An arginine projected from a loop of the target, an Rrf2 family transcriptional regulator from Bacillota. Beside it lay a glycine, an isoleucine and a tyrosine, and nearby ran a helix rich in positive charge. A 64-residue minibinder, two helices joined by a loop, was modelled against this surface.

Target sequence: MHIGRETDYALRIILYLVAQGPGAKVSAGRIAERMSVPERFNLKILRKLSMKGIVQSSRGIYGGFSLCRSPEELTLLEAIEAIEGPVALCRCIRDEDFCGLEADWDLCPIQEQLMEAGAALRDRLSAVTFASLSVQPLQATEA

Starting binder sequence: GILEELEELLDEYDERYNILLDILVALDDDEDEEEQEIVLKMIKDNSDAYDKIEKAYEEVKKNQ

Co-folded model of the target and the binder:
């Protein structure tokens, strides 16, 4: 599993909307400008986040995008999965046709270990809310 | 009346906007770059038209 560029942009967009405060509406153009998100990704990502109930949109000169989830409840896992789909470490979990072994007796020993590691990853990501990121000043990118 | 007609236009443009967004989501970032640019232009044109229609609606509404 890797966090793609699209997901990185999605996390930026959500952080920006959290920083604007409850109920603030921000145009797609301003989001792209402020967070340095390329236009071709920006609307696509906003649409995906809207389809997952993380943001809401309204149109017109007074419209824009806003969070429709509380930053205290919205987790890093939810944001990542809105773009990437379910977080999993082995392909057998993500692609039911992948495994070439004809063993359906018990869990594959490799799959079992990767499922456990993936569960730990999911637990860690689900423990991080966007409110906690806003309260603890993160160094941008650790760069 | 005129307000009803303008509301119907706004609804039509909003429906087209959502269709265009769904198309954009379905396009591949790497293989469909040209198609993405076309769809983005269509979205922009739709948004510009929507904003003009909305302004006309608000002006008519103010004049009652």
């Amino acid at each position: 599993m890797h966090i793609g560029r699209e997901t990185d942009y999605a996390l930026r967009i959500i952080l920006y909307l959290v920083a604007q405060g409850p109920g603030a509406k921000v145009s797609a153009g301003r989001i792209a400008e402020r967070m340095s998100v390329p236009e071709r990704f920006n609307l696509k990502i906003l649409r995906k986040l809207s389809m997952k109930g993380i943001v809401q949109s309204s149109r017109g000169i007074y419209g824009g995008f806003s969070l429709c989830r509380s930053p205290e409840e919205l987790t890093l896992l939810e944001a990542i999965e809105a773009i990437e789909g379910p977080v999993a470490l082995c392909r057998c979990i993500r692609d039911e046709d992948f495994c070439g072994l004809e063993a359906d007796w018990d869990l594959c020993p490799i799959q079992e270990q990767l499922m456990e590691a993936g569960a730990a990853l999911r637990d860690r990501l689900s423990a991080v809310t966007f409110a906690s990121l806003s309260v603890q000043p993160l160094q941008a990118t650790e760069a | 009346g005129i307000l009803e007609e303008l509301e119907e236009l706004l609804d039509e443009y909003d429906e087209r906007y959502n269709i265009l967004l769904d198309i954009l989501v379905a396009l591949d970032d790497d293989e469909d770059e040209e198609e993405q640019e076309i769809v983005l232009k269509m979205i922009k044109d739709n948004s510009d038209a929507y904003d003009k229609i909305e302004k006309a609606y608000e002006e008519v509404k103010k004049n009652q």

All structures were predicted, and every effect on binding was computed from them rather than measured. Each round edited the incumbent, the best design so far. Edited residues always belonged to the binder, and their contact partners to the target.

Round 1 changed Tyr13 to Trp, Tyr17 to Asp and Glu37 to Gln. On the first helix, Tyr13 had made a backbone hydrogen bond to Arg59, the target's loop arginine, and Tyr17 had rested against it. Glu37, on the second helix, had no steady partner. The variant scored below the incumbent and could not be placed confidently on the target. Losing the ring at position 17 may have removed useful packing, though the edits were not separated.

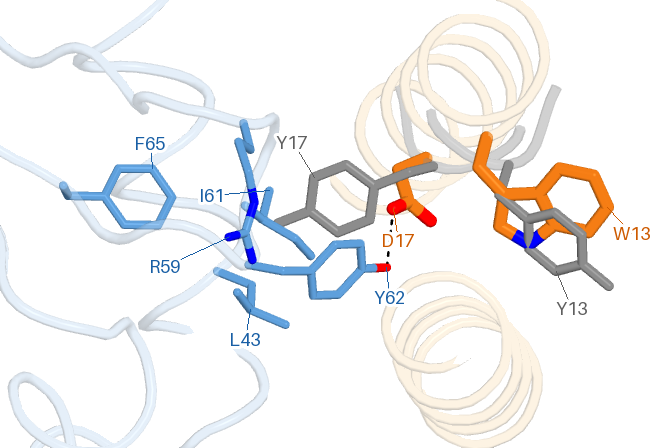
Tyr17 to Asp and Tyr13 to Trp near target Arg59, with old side chains gray, new ones orange and target residues blue. Throughout, dashed lines are the polar contacts of just the one model drawn; the text counts only contacts that most of the models share.

Round 2 altered the first helix with Asp14 to Trp, Tyr17 to Gln and Leu21 to Pro. Asp14 had formed a salt bridge with Arg59, which Tyr17 also touched, while Leu21 lay against target Arg47. The modelled interaction became far weaker, with no dependable pose. Proline lacks the backbone hydrogen a helix needs, so distortion may have compounded the loss of charge and packing.

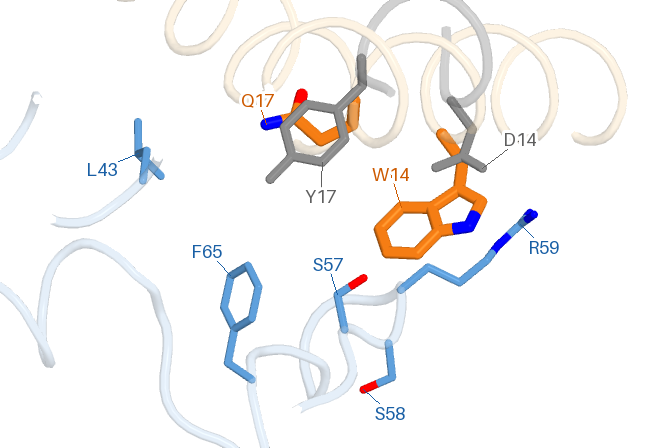
Asp14 to Trp and Tyr17 to Gln near target Leu43 and Arg59.

In round 3, Tyr13 to Val accompanied Asn18 to Tyr and Gln36 to His. The old residues had hydrogen-bonded to Arg59, Arg47 and Arg40, respectively. The set was predicted to diminish binding, and the binder's placement became uncertain. Tyrosine may have been too large to replace the small amide beside Arg47, but any of the edits could have contributed.

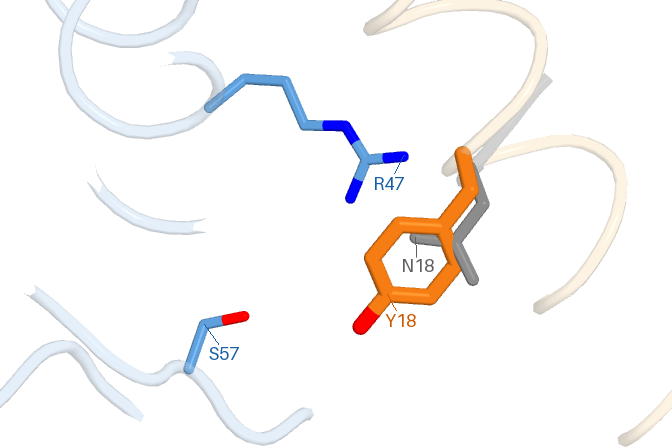
Asn18 to Tyr beside target Arg47 and Ser57.

Round 4 made a single edit, Asp14 to Ala, at the salt bridge with Arg59. It scored below the incumbent and gave no reliable pose. Because alanine suits helices well, the missing carboxylate was a likelier cause than damage to the fold.

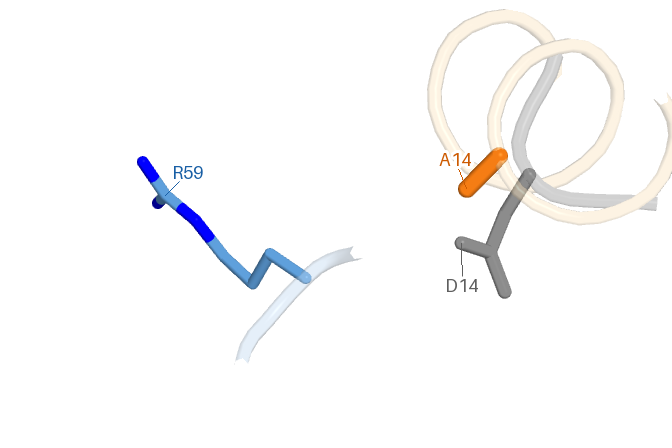
Asp14 to Ala beside target Arg59.

Round 5 changed Glu54 to Val on the second helix, where glutamate had hydrogen-bonded to the backbone of target Ile61. The modelled interaction weakened. Valine made no lasting contact, presumably because its short hydrocarbon side chain could neither reach the loop nor accept a hydrogen bond.

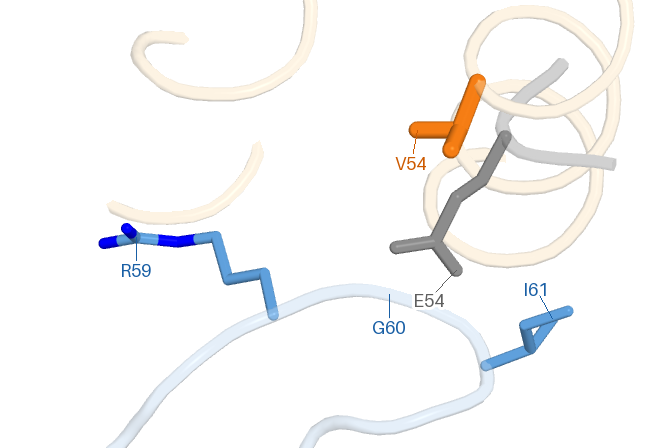
Glu54 to Val near target Gly60 and Ile61.

Round 6 combined Tyr50 to Trp with Glu54 to Trp. Tyr50 had lain across Arg59 and Gly60, next to the bond between Glu54 and Ile61. This pair scored below the incumbent. Neither tryptophan engaged the target steadily, suggesting that larger rings were no substitute for a close fit to this loop.

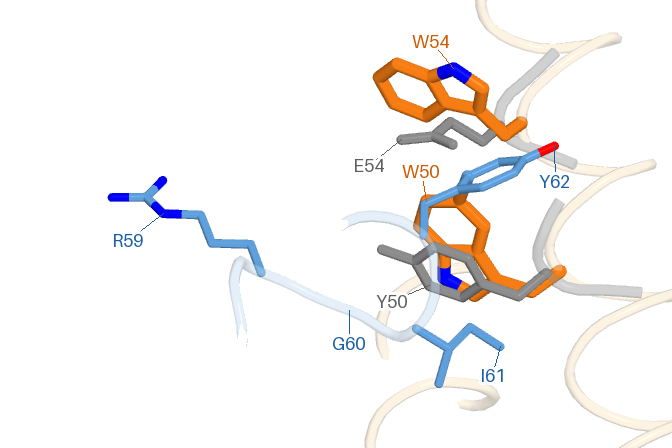
Tyr50 to Trp and Glu54 to Trp along the target loop from Arg59 to Tyr62.

Round 7 tried Asp22 to Tyr, at a first-helix position that had formed a salt bridge with Arg47. The edit was predicted to diminish binding, and no trustworthy arrangement of the complex emerged. As at position 14, an acid facing an arginine seemed important, although tyrosine's bulk could also have interfered.

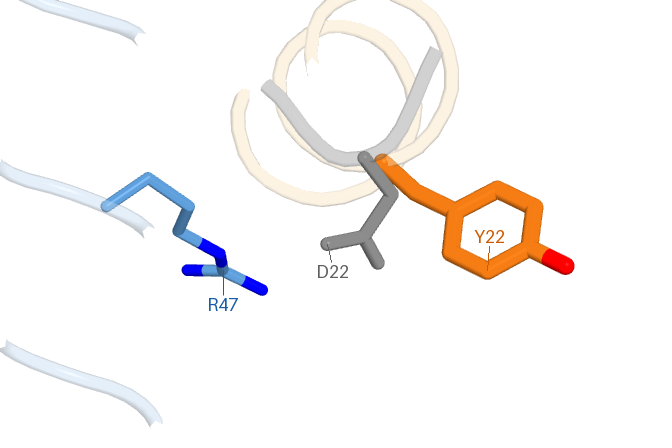
Asp22 to Tyr beside target Arg47.

Round 8 brought Val25 to Trp, Ile43 to Val and Tyr50 to Gln. Val25 had nestled against Arg47 and Lys48, Ile43 had grazed the target's Leu43, and Tyr50 had covered Arg59 and Gly60. The variant scored far below the incumbent, its position unresolved. Crowding at position 25 and the loss of a ring at 50 were both plausible causes.

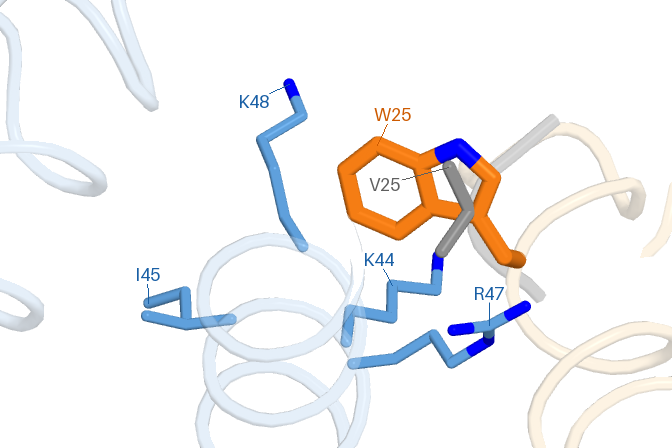
Val25 to Trp near target Lys44, Arg47 and Lys48.

Round 9 changed Gln36 to Met, early in the second helix, where glutamine had hydrogen-bonded to Arg40. The modelled interaction grew stronger, and this variant replaced the starting design as incumbent. Methionine only brushed Arg40 and Lys44. Its flexible, nonpolar chain may have suited their hydrocarbon stems, but such light contacts did not fully explain the gain.

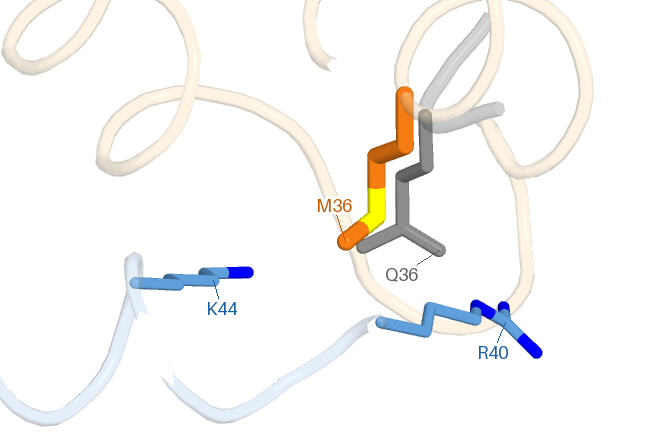
Gln36 to Met beside target Arg40 and Lys44.

Round 10 tested Asp51 to Leu on the second helix. Asp51 had touched Ile61 in the starting model but had no steady partner in the incumbent. The variant scored below that design, even though leucine packed against target Tyr62. The contacts left this unexplained; an added hydrophobic contact did not guarantee a gain.

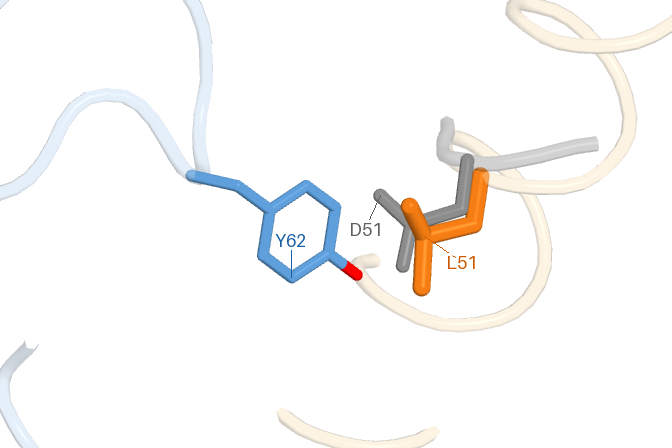
Asp51 to Leu beside target Tyr62.

In round 11 the edit was Leu10 to Val, at a first-helix position without persistent target contact. Predicted binding was essentially unchanged, and the incumbent stayed. Valine also found no partner, and a salt bridge that appeared between binder Asp30 and target Arg5 brought no evident benefit.

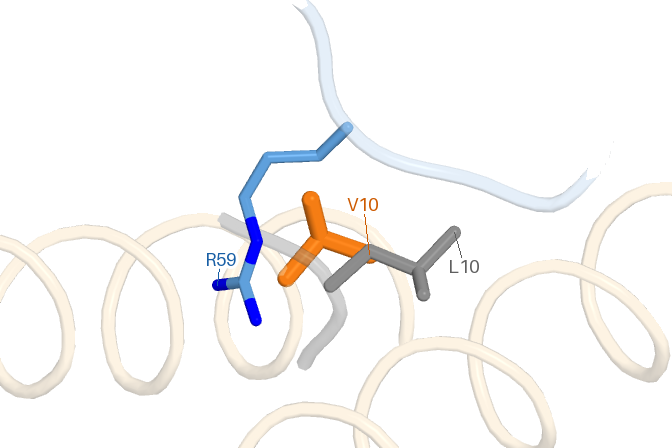
Leu10 to Val, shown with target Arg59.

Round 12 introduced Tyr17 to Glu, Leu21 to Val and Asp28 to Asn. In the incumbent, Tyr17 lightly touched Leu43, Leu21 leaned on Arg47, and Asp28 in the connecting loop skimmed Lys44. The edits were predicted to diminish binding sharply, leaving no credible pose. As in round 2, positions 17 and 21 had changed together, hinting that their nonpolar surfaces helped seat the first helix.

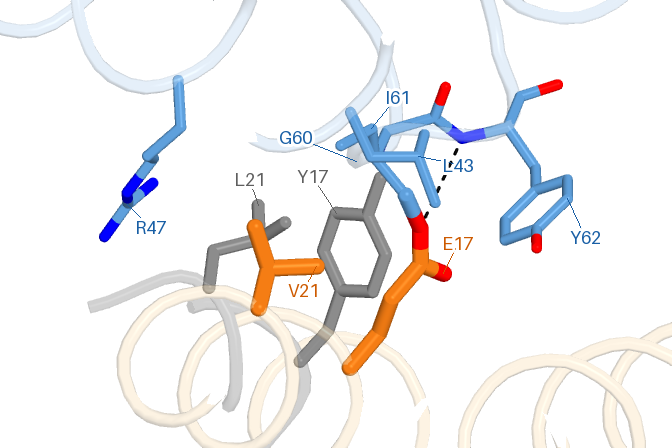
Tyr17 to Glu and Leu21 to Val near target Leu43 and Arg47.

Round 13 paired Asp29 to Asn with Lys55 to Ile. From the binder's loop, Asp29 had touched Phe41 and formed a salt bridge with Lys44, while sitting near the likewise negative Glu6. Lys55, on the second helix, had no regular contact. The pair scored above the incumbent and was carried forward. Asn29 kept the Phe41 contact and hydrogen-bonded to both Glu6 and Lys44, Ile55 just reached Ile61, and binder Asp51 again met Ile61. A neutral amide plausibly relieved repulsion while preserving polar contacts, although neither edit was tested alone.

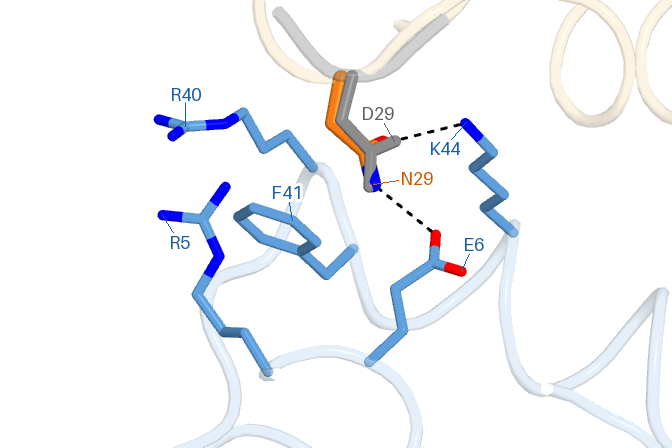
Asp29 to Asn among target Glu6, Phe41 and Lys44.

Round 14 changed Arg16 to Glu on the first helix, with Glu34 to Asp and Glu58 to Met on the second. None of the old residues had consistently touched the target. Together the edits were predicted to boost binding, and all entered the incumbent. Only Met58 gained partners, settling against Ile61 and Tyr62. Covering these hydrophobic residues was the most visible explanation, but removing a positive charge at position 16 might also have helped against so basic a site.

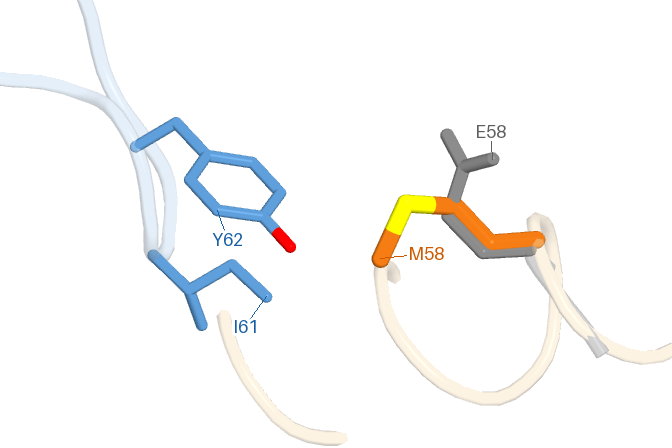
Glu58 to Met beside target Ile61 and Tyr62.

Round 15 edited the binder's loop with Leu27 to Gly and Asn29 to Lys. Both old residues had hydrogen-bonded to Lys44, Leu27 through its backbone, and Asn29 had also touched Phe41. The modelled interaction became weaker. Glycine preserved the backbone bond, but Lys29 found no stable partner, perhaps repelled by Lys44. Elsewhere, binder Asp51 gained contact with Gly60, while Met58 lost Ile61 and Asp30 lost the Arg5 salt bridge that the incumbent by then had. A more flexible loop could also have contributed.

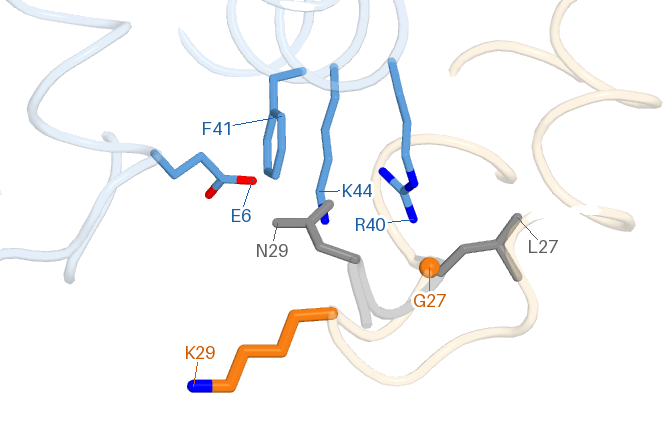
Asn29 to Lys and Leu27 to Gly near target Phe41 and Lys44.

Round 16 tried Ser47 to Thr on the second helix, where serine had hydrogen-bonded to Arg59. The variant scored about level with the incumbent and was not adopted. Threonine kept the bond, probably through its own hydroxyl. The bridge between binder Asp30 and target Arg5 disappeared, again suggesting that it mattered little.

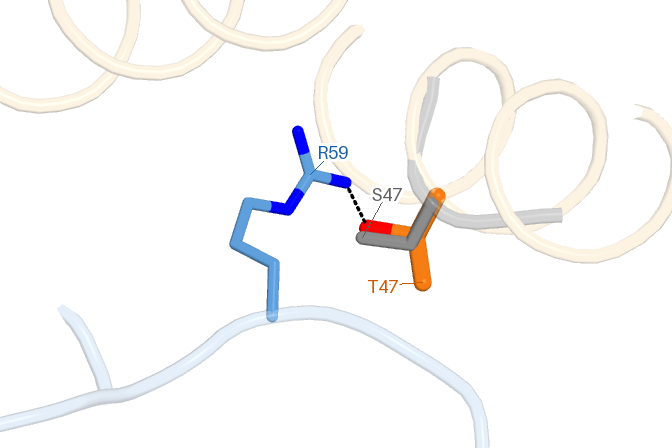
Ser47 to Thr beside target Arg59.

Round 17 combined Asp22 to Glu, Leu40 to Lys and Ile43 to Tyr. Asp22 had paired with Arg47, Leu40 had rested on target Arg40, and Ile43 had made glancing contact with target Leu43. The result scored far below the incumbent. Lys40 formed a salt bridge with Glu39, Tyr43 packed against Leu43 and binder Asp51 reached Gly60, but Glu22 scarcely met Arg47 and binder Ser47 lost its bond to Arg59. The new contacts apparently could not repay the disruption around the target's arginines.

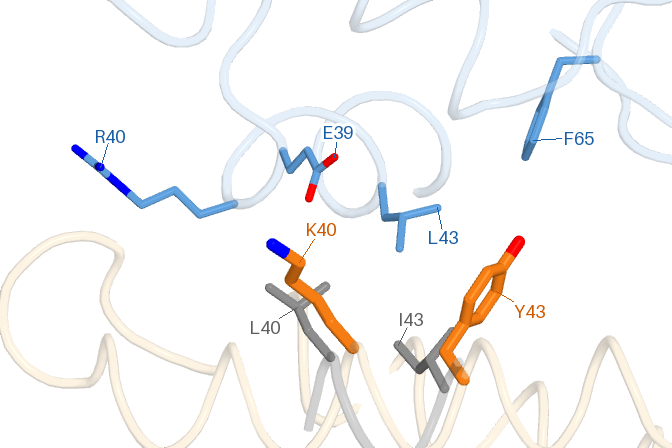
Leu40 to Lys and Ile43 to Tyr near target Glu39, Arg40 and Leu43.

Round 18 changed Asn18 to Ile, Asn29 to Trp and Glu54 to Ala. The old residues had hydrogen-bonded to Arg47, Lys44 and the Ile61 backbone, respectively, with Asn29 also touching Phe41 and Glu54 touching Gly60. The modelled interaction was much weaker, and the binder had no convincing placement. Removing hydrogen bonds across the interface probably contributed, though the cost could not be assigned to one edit.

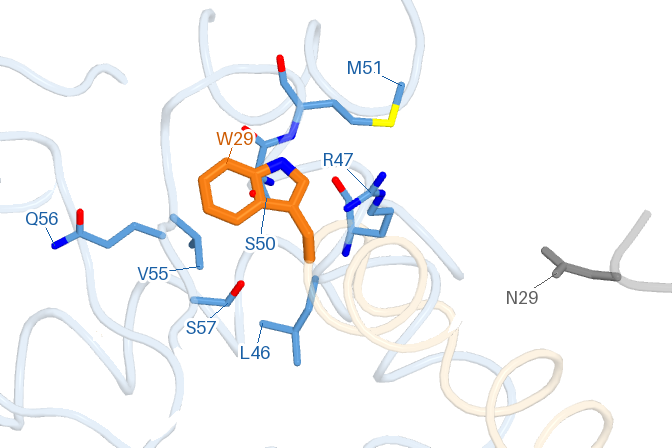
Asn29 to Trp, with the variant laid onto the earlier design's pose, shown with target Arg47, Ser50 and Met51.

The best design overall was the incumbent from round 14, which scored far above the start and had a confidently predicted interface. It carried Arg16 to Glu, Asp29 to Asn, Glu34 to Asp, Gln36 to Met, Lys55 to Ile and Glu58 to Met.

Final binder sequence: GILEELEELLDEYDEEYNILLDILVALDNDEDEDEMEIVLKMIKDNSDAYDKIEIAYMEVKKNQ

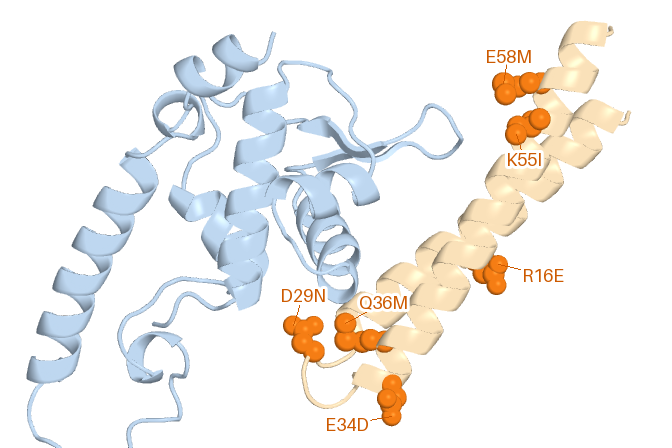
The final complex, with the target pale blue, the binder pale orange and side chains that differ from the start as orange spheres.

The predictions favored a binder that gave the target's arginines both polar partners and nonpolar support. Target Arg59 took an acid at binder position 14, tyrosines at 17 and 50, and small hydrogen-bonding side chains at 46 and 47. Target Arg47 took Asp22 and Asn18, supported by Leu21 and Val25. Along the same target helix, binder Leu24 covered Leu43 and Lys44, while Met36 and Leu40 lay against Arg40; methionine at 36 was the only gain isolated by a single edit. The favored design also placed a neutral amide at position 29 beside target Phe41 and Lys44, a glutamate at 54 to reach the Ile61 backbone, and a methionine at 58 over Ile61 and Tyr62.

The predictions argued against giving up the acids at binder positions 14, 22, 51 and 54 for nonpolar or aromatic side chains. Less certainly, because the edits came in groups, they disfavored losing the tyrosines at 17 and 50, putting proline or valine at 21, adding bulk at 25 or 29, and bringing lysine to positions 29 or 40 against an already positive surface.